The binder covers a patch on the target where a helix rich in lysine and serine sits beside a pair of short strand segments, with a loop carrying proline, valine and arginine at one edge. So the surface is mixed: positive charge and small polar groups in the middle, greasier spots around them, and one acidic residue among the strand and loop residues.

The target is a metal-dependent transcriptional regulator from Eubacteriales, possibly just one domain of it. Structures and outcomes here were all computed from models and interface scoring; nothing was measured at the bench.

Target sequence: MKTNESAENYLETILILSKRNPVVRSVDIAAELGFKKSSVSVAMKHLREAEHITVTKEGFIYLTDSGRAIAEMIYERHEFLTSWLVSMGVDKEIASEDACRIEHVISKESFEAIKKNNQNS

Starting binder, an 86-residue minibinder: ESRKARLERRYRRVMREYGRLFAAYLRLVDGDDDDDDDDDDDDDDDGGGGGVTDEETDRYEESQRPLDAEFAEIQREYQALLEALQ

In silico complex, binder last:
């Protein structure tokens, strides 16, 4: 995760948290990612300005259709890459961490090629 | 007073408190970078970083904890009401 603590990482995290919590706020995201709370608040401002999320007056964060599409794409990549690495013998925690590193930087073309080639099993 | 009406009143109070806390915090994060700079930006503009300290963020989080607990309780009671309907 790095220079691109990227909209994608935040959007995926919002999606994941929304499945577990009744509401999502910037402090929940900061706790989940281990980032500074003030940095996450700024990132949420940017995501709102980019129209990938909405923020209610109470500070609750919801994905827009576009934000959800991005989050779901990254989530699908994460699930596939984790399973793929585990099937090759990688420990589950390591596989999940490596999937997180790969899912944001891999091109769509390469991901689809890996997915197609591996699903021949 | 019905159980549903009590839940709705508690919910509105909790939401008002969340809103007051967030509005205060948002002024720190967004900074009313109103006027004092119009440049393209000063660095601190980025981030609310200039206007918000870790202590202020921690205080915001601490202020939310009692509300989080009450909100979770309200949601459990609301689920119980829905189950009682059918």
């Amino acid at each position: 995760m790095k220079t691109n603590e990227s909209a994608e990482n935040y959007l995926e995290t919002i999606l994941i948290l929304s499945k577990r919590n009744p509401v999502v706020r910037s402090v929940d995201i900061a706790a989940e990612l281990g980032f500074k709370k003030s940095s996450v608040s700024v990132a949420m401002k940017h995501l709102r300005e980019a129209e990938h999320i909405t923020v209610t007056k109470e500070g609750f964060i919801y994905l827009t259709d576009s934000g959800r599409a991005i989050a779901e794409m990254i989530y699908e990549r994460h699930e596939f890459l984790t399973s793929w690495l585990v099937s090759m013998g990688v420990d589950k925690e390591i596989a999940s961490e490596d999937a997180c590193r790969i899912e944001h930087v891999i091109s769509k073309e390469s991901f689809e090629a890996i997915k197609k080639n591996n699903q021949n099993s | 007073e019905s159980r549903k009406a009590r839940l709705e009143r508690r919910y509105r109070r909790v939401m008002r408190e969340y809103g007051r806390l967030f509005a205060a915090y948002l002024r720190l994060v967004d900074g009313d970078d109103d006027d004092d700079d119009d440049d393209d930006d000063d660095d601190d503009d980025d981030g609310g970083g200039g206007g918000v300290t870790d202590e202020e963020t921690d205080r915001y989080e601490e202020s939310q904890r009692p509300l989080d607990a009450e909100f979770a309780e309200i949601q459990r009671e609301y689920q119980a009401l829905l189950e009682a309907l059918q």

Each chain has its own numbering. In the starting model, the binder's helix 1 laid Met15, Tyr18 and Phe22 against the target's strand side, around Glu58 and Phe60, while Tyr25 hydrogen-bonded to target Ser41. The binder's helix 3 put Asp58 and Glu61 near target Lys37, Tyr60 on Val27, Asp68 against Arg25, and Phe71 and Gln75 by Pro22.

### Round 1: Gly19Gln, Gly49Leu, Asp68Gln

Gly19, on helix 1, only grazed target Lys57 and Glu58. Gly49, on helix 2, had no steady contact. Asp68, on helix 3, formed a salt bridge with target Arg25.

Assessed together, the three changes gave a binder predicted to underperform the current lead, which stayed the starting design. The model could not place this variant reliably, so its new contacts are unknown. One likely cost is the charge at 68: glutamine is neutral and cannot pair with Arg25 as aspartate did. The changes were not separated.

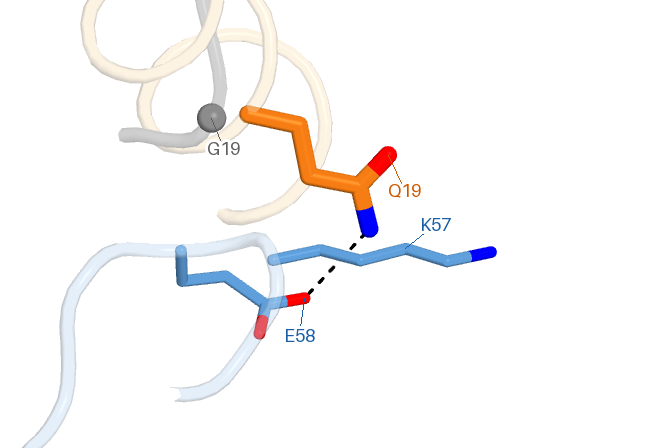
Gly19Gln in close-up, with the old side chain gray, the new one orange and target residues Lys57 and Glu58 in blue. Dashes in these pictures mark polar contacts in a single prediction; a bond that most other predictions lack is treated as absent in the text.

### Round 2: Phe22Gln, Gly47Ser

Phe22 sat on helix 1 against target Val55, Glu58 and Gly59. Gly47, on helix 2, touched nothing steadily.

This pair was predicted to make the binder less sticky toward the target, and the lead did not change. No dependable pose came out. Phe22 was the residue at the interface, and swapping a greasy aromatic ring for a polar chain probably gave up packing against Val55, though Gly47Ser was never tested apart from it.

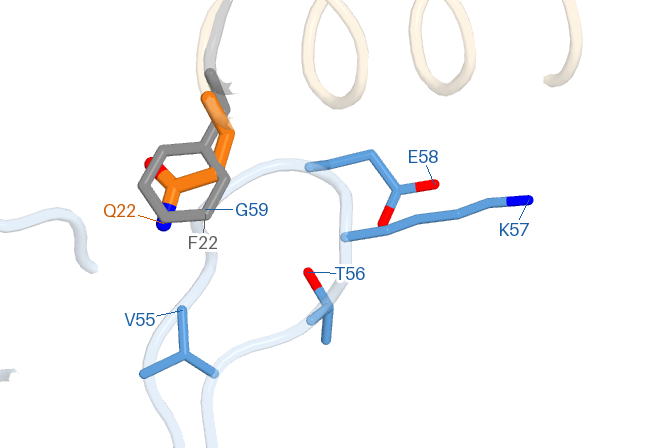
Phe22Gln laid onto the earlier design's pose, near target Val55, Thr56, Lys57, Glu58 and Gly59.

### Round 3: Tyr18Met, Gly49Met, Thr57Glu

Tyr18, on helix 1, rested on target Glu58 and Phe60. Gly49 was again without a steady contact, and Thr57, on helix 3, packed against target Lys37.

What this trio does to binding, by prediction, is weaken it; the starting design remained the lead. The modelled placement was too uncertain to read new contacts from. Methionine is greasy but has no aromatic ring to set against Phe60, a plausible loss. A glutamate near Lys37 looks reasonable on charge alone, so the contacts do not show whether Thr57Glu hurt.

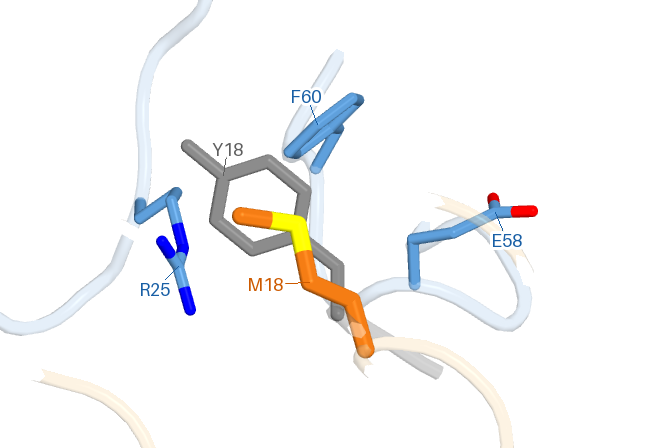
Tyr18Met in close-up, with target Arg25, Glu58 and Phe60.

### Round 4: Met15Ala, Gly47Asp, Thr57Val

Met15, on helix 1, packed on target Glu58 and Phe60. Gly47 had no steady partner, and Thr57 still lay on Lys37.

Assessed as a set, these changes were predicted to leave the binder short of the current lead, so none was kept. Again, the pose was not trustworthy. Alanine is much smaller than methionine and probably covered less of Phe60, but the result belongs to all three changes.

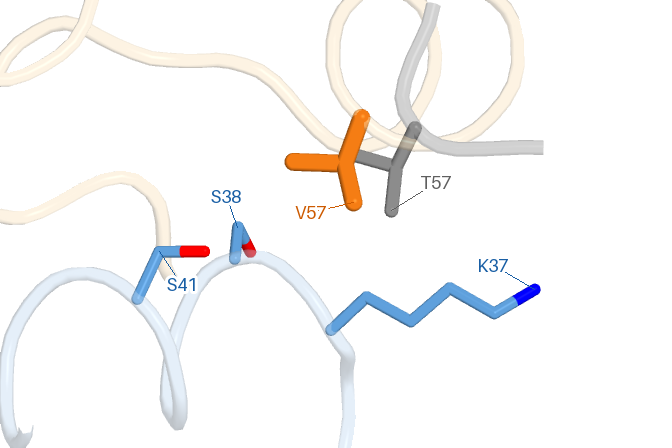
Thr57Val in close-up, with target Lys37, Ser38 and Ser41.

### Round 5: Glu61Asp, Glu83Arg

Glu61, on helix 3, packed on target Val27 and made a salt bridge with Lys37. Glu83, far along the same helix, had no steady target contact.

The pair was predicted to make the binder stickier toward the target, and both changes were carried forward into a new lead. Asp61 kept the same packing and the same salt bridge, and Arg83 still touched nothing steadily. The listed contacts therefore don't explain the gain, or say which change earned it.

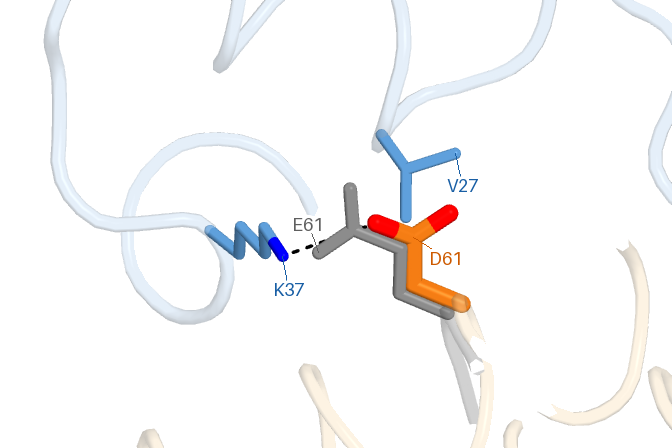
Glu61Asp in close-up, with target Val27 and Lys37.

### Round 6: Asp44Pro, Asp58Ala

Asp44 lay on helix 2, away from the target. Asp58, on helix 3, held a salt bridge with target Lys37.

What this combination does to predicted binding is weaken it, by a large margin. The lead from round 5 stood. The variant had no reliable pose. Alanine cannot carry the charge that paired with Lys37, and proline tends to disrupt a helix; either could have contributed.

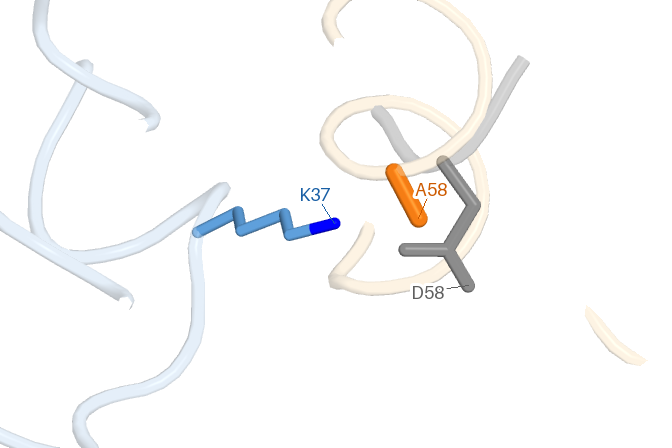
Asp58Ala laid onto the earlier design's pose, with target Lys37.

### Round 7: Phe22Leu, Asp34Ser, Asp44Pro

In the current lead, Phe22 packed on target Val55, Lys57, Glu58 and Gly59. Asp34, in a loop, made a salt bridge with target Lys45. Asp44 had no steady contact.

Assessed together, the changes were predicted to drop the binder far below the current lead, and all were discarded. Where the new side chains would sit remained unclear. Leucine is greasy but smaller than phenylalanine and not aromatic, so it may have filled the spot less well. The lost charge at 34 and the proline in helix 2 are equally open suspects.

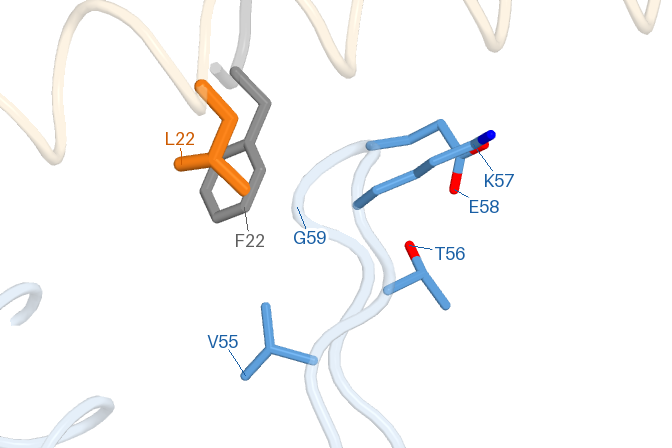
Phe22Leu in close-up, with target Val55, Thr56, Lys57, Glu58 and Gly59.

### Round 8: Phe22Thr, Tyr25Gln

Phe22 covered the same strand-side residues as before. Tyr25, also on helix 1, both hydrogen-bonded to and packed on target Ser41.

This double change was predicted to make the binder far less sticky toward the target, so the lead kept both aromatics. No firm pose was available. Two aromatic rings were replaced by smaller or more polar side chains, which probably cost packing, but the two losses can't be apportioned.

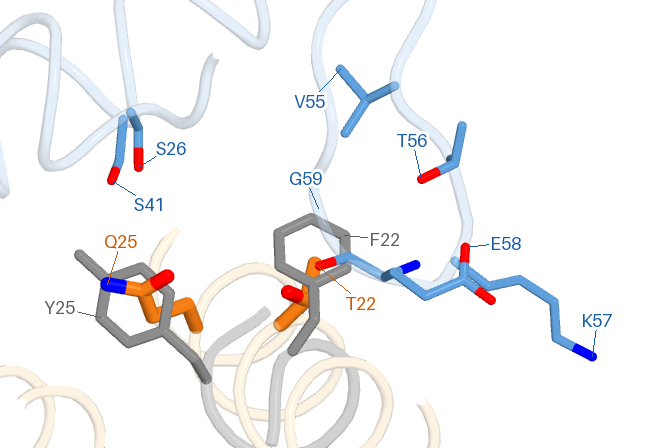
Phe22Thr and Tyr25Gln in close-up, with target Ser26, Ser41, Val55, Thr56, Lys57, Glu58 and Gly59.

### Round 9: Met15Leu, Tyr25Trp, Asp54Ser

Met15 sat on target Glu58 and Phe60, and Tyr25 on Ser41. Asp54, near the start of helix 3, only brushed target Lys36, Lys37 and Ser38.

What the trio does to binding, as modelled, is weaken it severely; nothing was carried forward. The new contacts couldn't be assigned. Tryptophan keeps an aromatic ring but is bulkier and lacks tyrosine's hydroxyl, so it may have suited Ser41 less well. Losing a negative charge near two lysines may also have mattered.

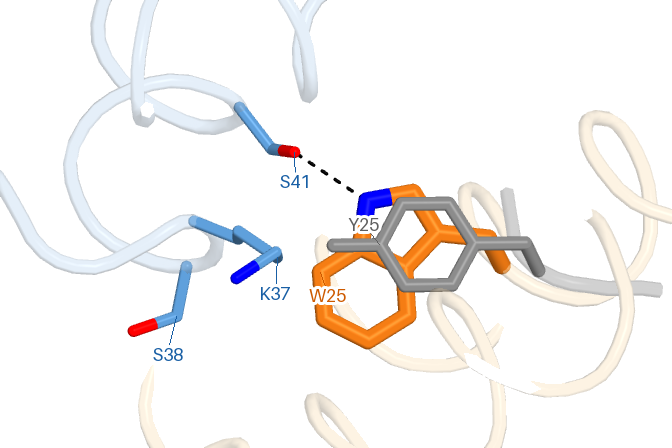
Tyr25Trp in close-up, with target Lys37, Ser38 and Ser41.

### Round 10: Tyr18Phe, Thr57Asn

Tyr18 packed on target Glu58 and Phe60, and Thr57 on Lys37 and Ser38.

Assessed as a pair, the changes were predicted to underperform the current lead by a wide margin, and the lead was unchanged. The pose was again unreliable. Phenylalanine keeps the ring and loses only the hydroxyl, so that polar group may matter beside Glu58. Thr57Asn could equally be responsible.

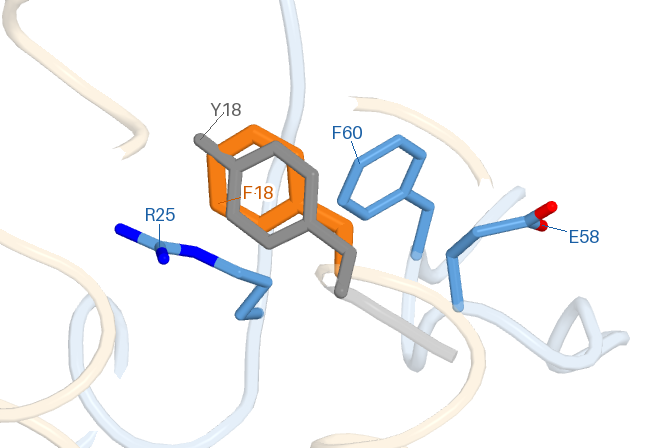
Tyr18Phe laid onto the earlier design's pose, with target Arg25, Glu58 and Phe60.

### Round 11: Asp54Gln

This was a single change. Asp54 had only light contact with target Lys36, Lys37 and Ser38.

It was predicted to leave the binder much less sticky toward the target, and Asp54 stayed in the lead. Although the model gave no sure placement for Gln54, the result can be pinned to this one position. Glutamine is polar but uncharged, so the likeliest loss is a negative charge facing a lysine-rich stretch.

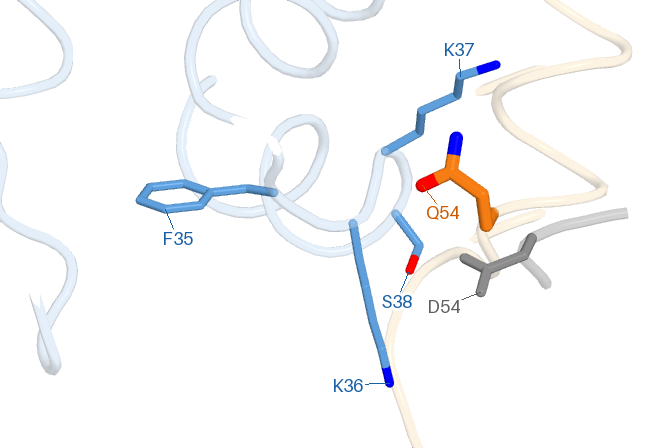
Asp54Gln laid onto the earlier design's pose, with target Phe35, Lys36, Lys37 and Ser38.

### Round 12: Gly19Ala, Asp34Gly, Thr57Ala

Gly19 barely met target Lys57 and Glu58. Asp34 held its salt bridge with Lys45, and Thr57 packed on Lys37 and Ser38.

What this set does to predicted binding is strengthen it, and by a lot. All three changes were carried forward into a new lead. Ala19 now packed on Lys57 and Glu58, Ala57 kept its predecessor's contacts, and Gly34 touched nothing steadily. The added methyl group at 19 probably helped fill a shallow gap. The set was not split, so the share of each change is unknown.

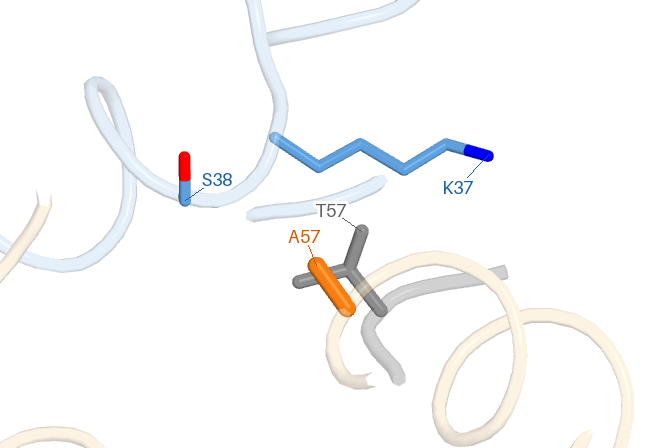
Thr57Ala in close-up, with target Lys37 and Ser38.

### Round 13: Met15Glu, Gly47Lys, Phe71Trp

Met15 packed on target Glu58 and Phe60. Gly47 was free of steady contacts, and Phe71, on helix 3, packed on target Val23.

Assessed together, these were predicted to put the binder far behind the current lead, which was retained. This time there were contacts to read: Glu15 sat close to target Glu58, Trp71 packed on Phe60 instead of Val23, and Lys47 stayed clear. Two negative charges side by side repel, a likely part of the loss.

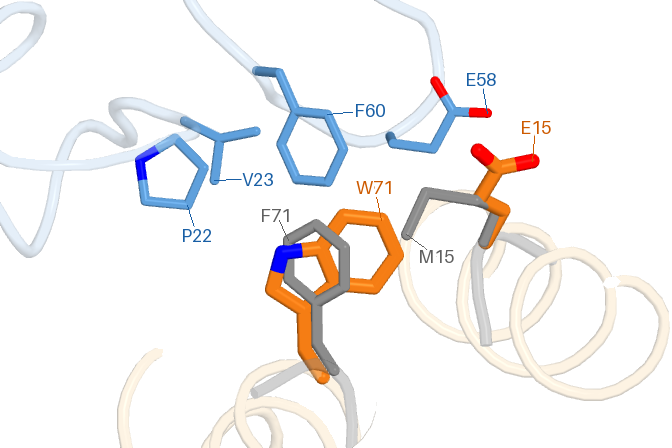
Met15Glu and Phe71Trp in close-up, with target Pro22, Val23, Glu58 and Phe60.

### Round 14: Gln75Leu

Another single change. Gln75, on helix 3, packed on target Pro22.

It was predicted to make the binder stickier toward the target, and Leu75 was carried forward into a new lead. Leu75 still packed on Pro22. A greasy side chain likely suits proline better than a polar one that must give up water to sit there.

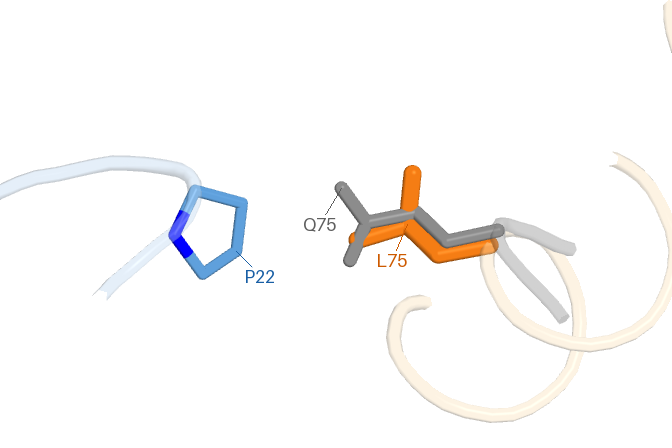
Gln75Leu in close-up, with target Pro22.

### Round 15: Asp43Gln, Asp61Tyr

Asp43, in a loop, had no steady contact. Asp61 packed on target Val27 and Lys37 and formed a salt bridge with Lys37.

What the pair does to binding, by prediction, is weaken it greatly, so both aspartates stayed. Tyr61 still packed on Val27 and Lys37, but the salt bridge was gone. Losing that charge pairing is the likeliest reason, with Asp43Gln not ruled out.

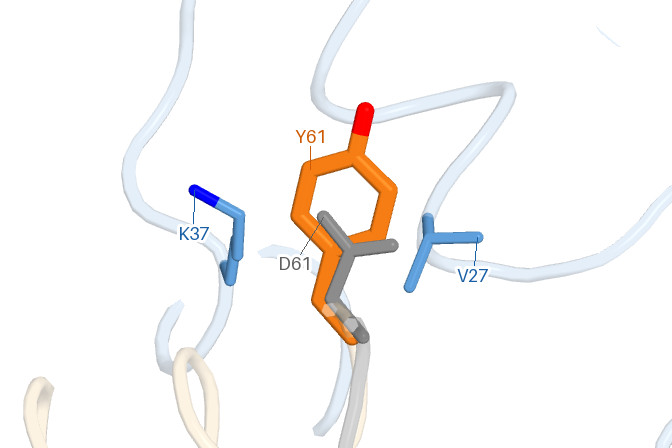
Asp61Tyr in close-up, with target Val27 and Lys37.

### Round 16: Arg27Lys, Asp33Pro

Arg27, on helix 1, and Asp33, in a loop, both lacked steady target contacts.

Assessed together, they were predicted to perform like the current lead, and the lead was left as it was. Neither Lys27 nor Pro33 gained a steady contact, which fits a neutral result.

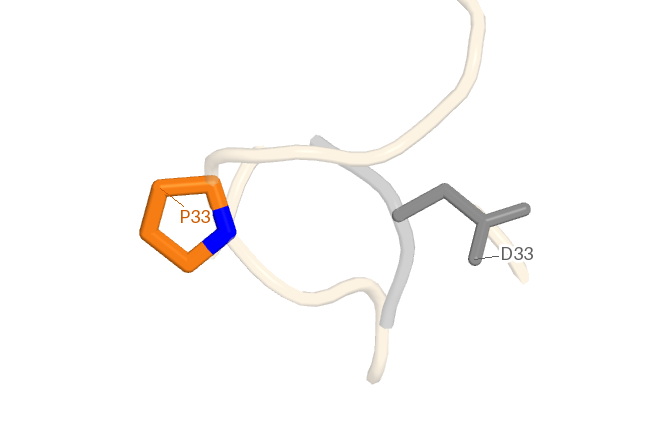
Asp33Pro with the old binder laid onto the new pose; no target residue is close enough to be drawn.

### Where it ended up

The best design overall was the round 14 lead, carrying Gly19Ala, Asp34Gly, Thr57Ala, Glu61Asp, Gln75Leu and Glu83Arg. It was predicted to be far better than the start, with a confidently modelled interface.

Final binder: ESRKARLERRYRRVMREYARLFAAYLRLVDGDDGDDDDDDDDDDDDGGGGGVTDEEADRYDESQRPLDAEFAEILREYQALLRALQ

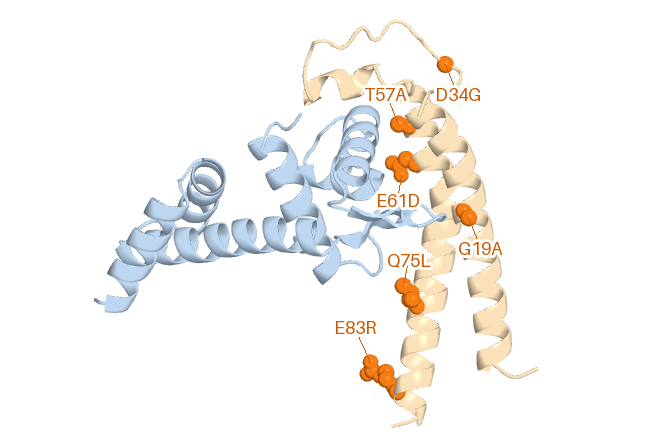
The whole final complex, target pale blue and binder pale orange, with side chains that differ from the start shown as orange spheres.

### What this target wants from a binder

The predictions favor a greasy and aromatic face on helix 1. Met15 and Tyr18 cover target Glu58 and Phe60, Phe22 covers Val55 and its neighbors, and Tyr25 meets Ser41. Every replacement tried at these four positions came out worse, though always alongside other changes. Acid at 15 looks especially unpromising beside Glu58. Position 19 seems to want something small: alanine was in a winning set, glutamine in a losing one.

On helix 3, they favor negative charge facing the target's lysines and arginine. Asp54 has the clearest support, from a single change. Asp58 and Asp61 both pair with Lys37, and Asp68 pairs with Arg25; the evidence there is consistent but comes from combined changes. Alanine at 57, smaller than the glutamate, valine and asparagine that appeared in losing sets, is a sensible choice. At the far end, Leu75 on Pro22 is well supported, and Phe71 on Val23 is worth keeping.

Avoid neutralizing those acids, trimming the helix 1 aromatics, or putting proline at 44 in helix 2, which featured in two heavy losses without being isolated. The salt bridge from Asp34 to Lys45 appears dispensable, since the final model has Asp30 pairing with that lysine. Positions far from the target, such as 27 and 33, offered little either way.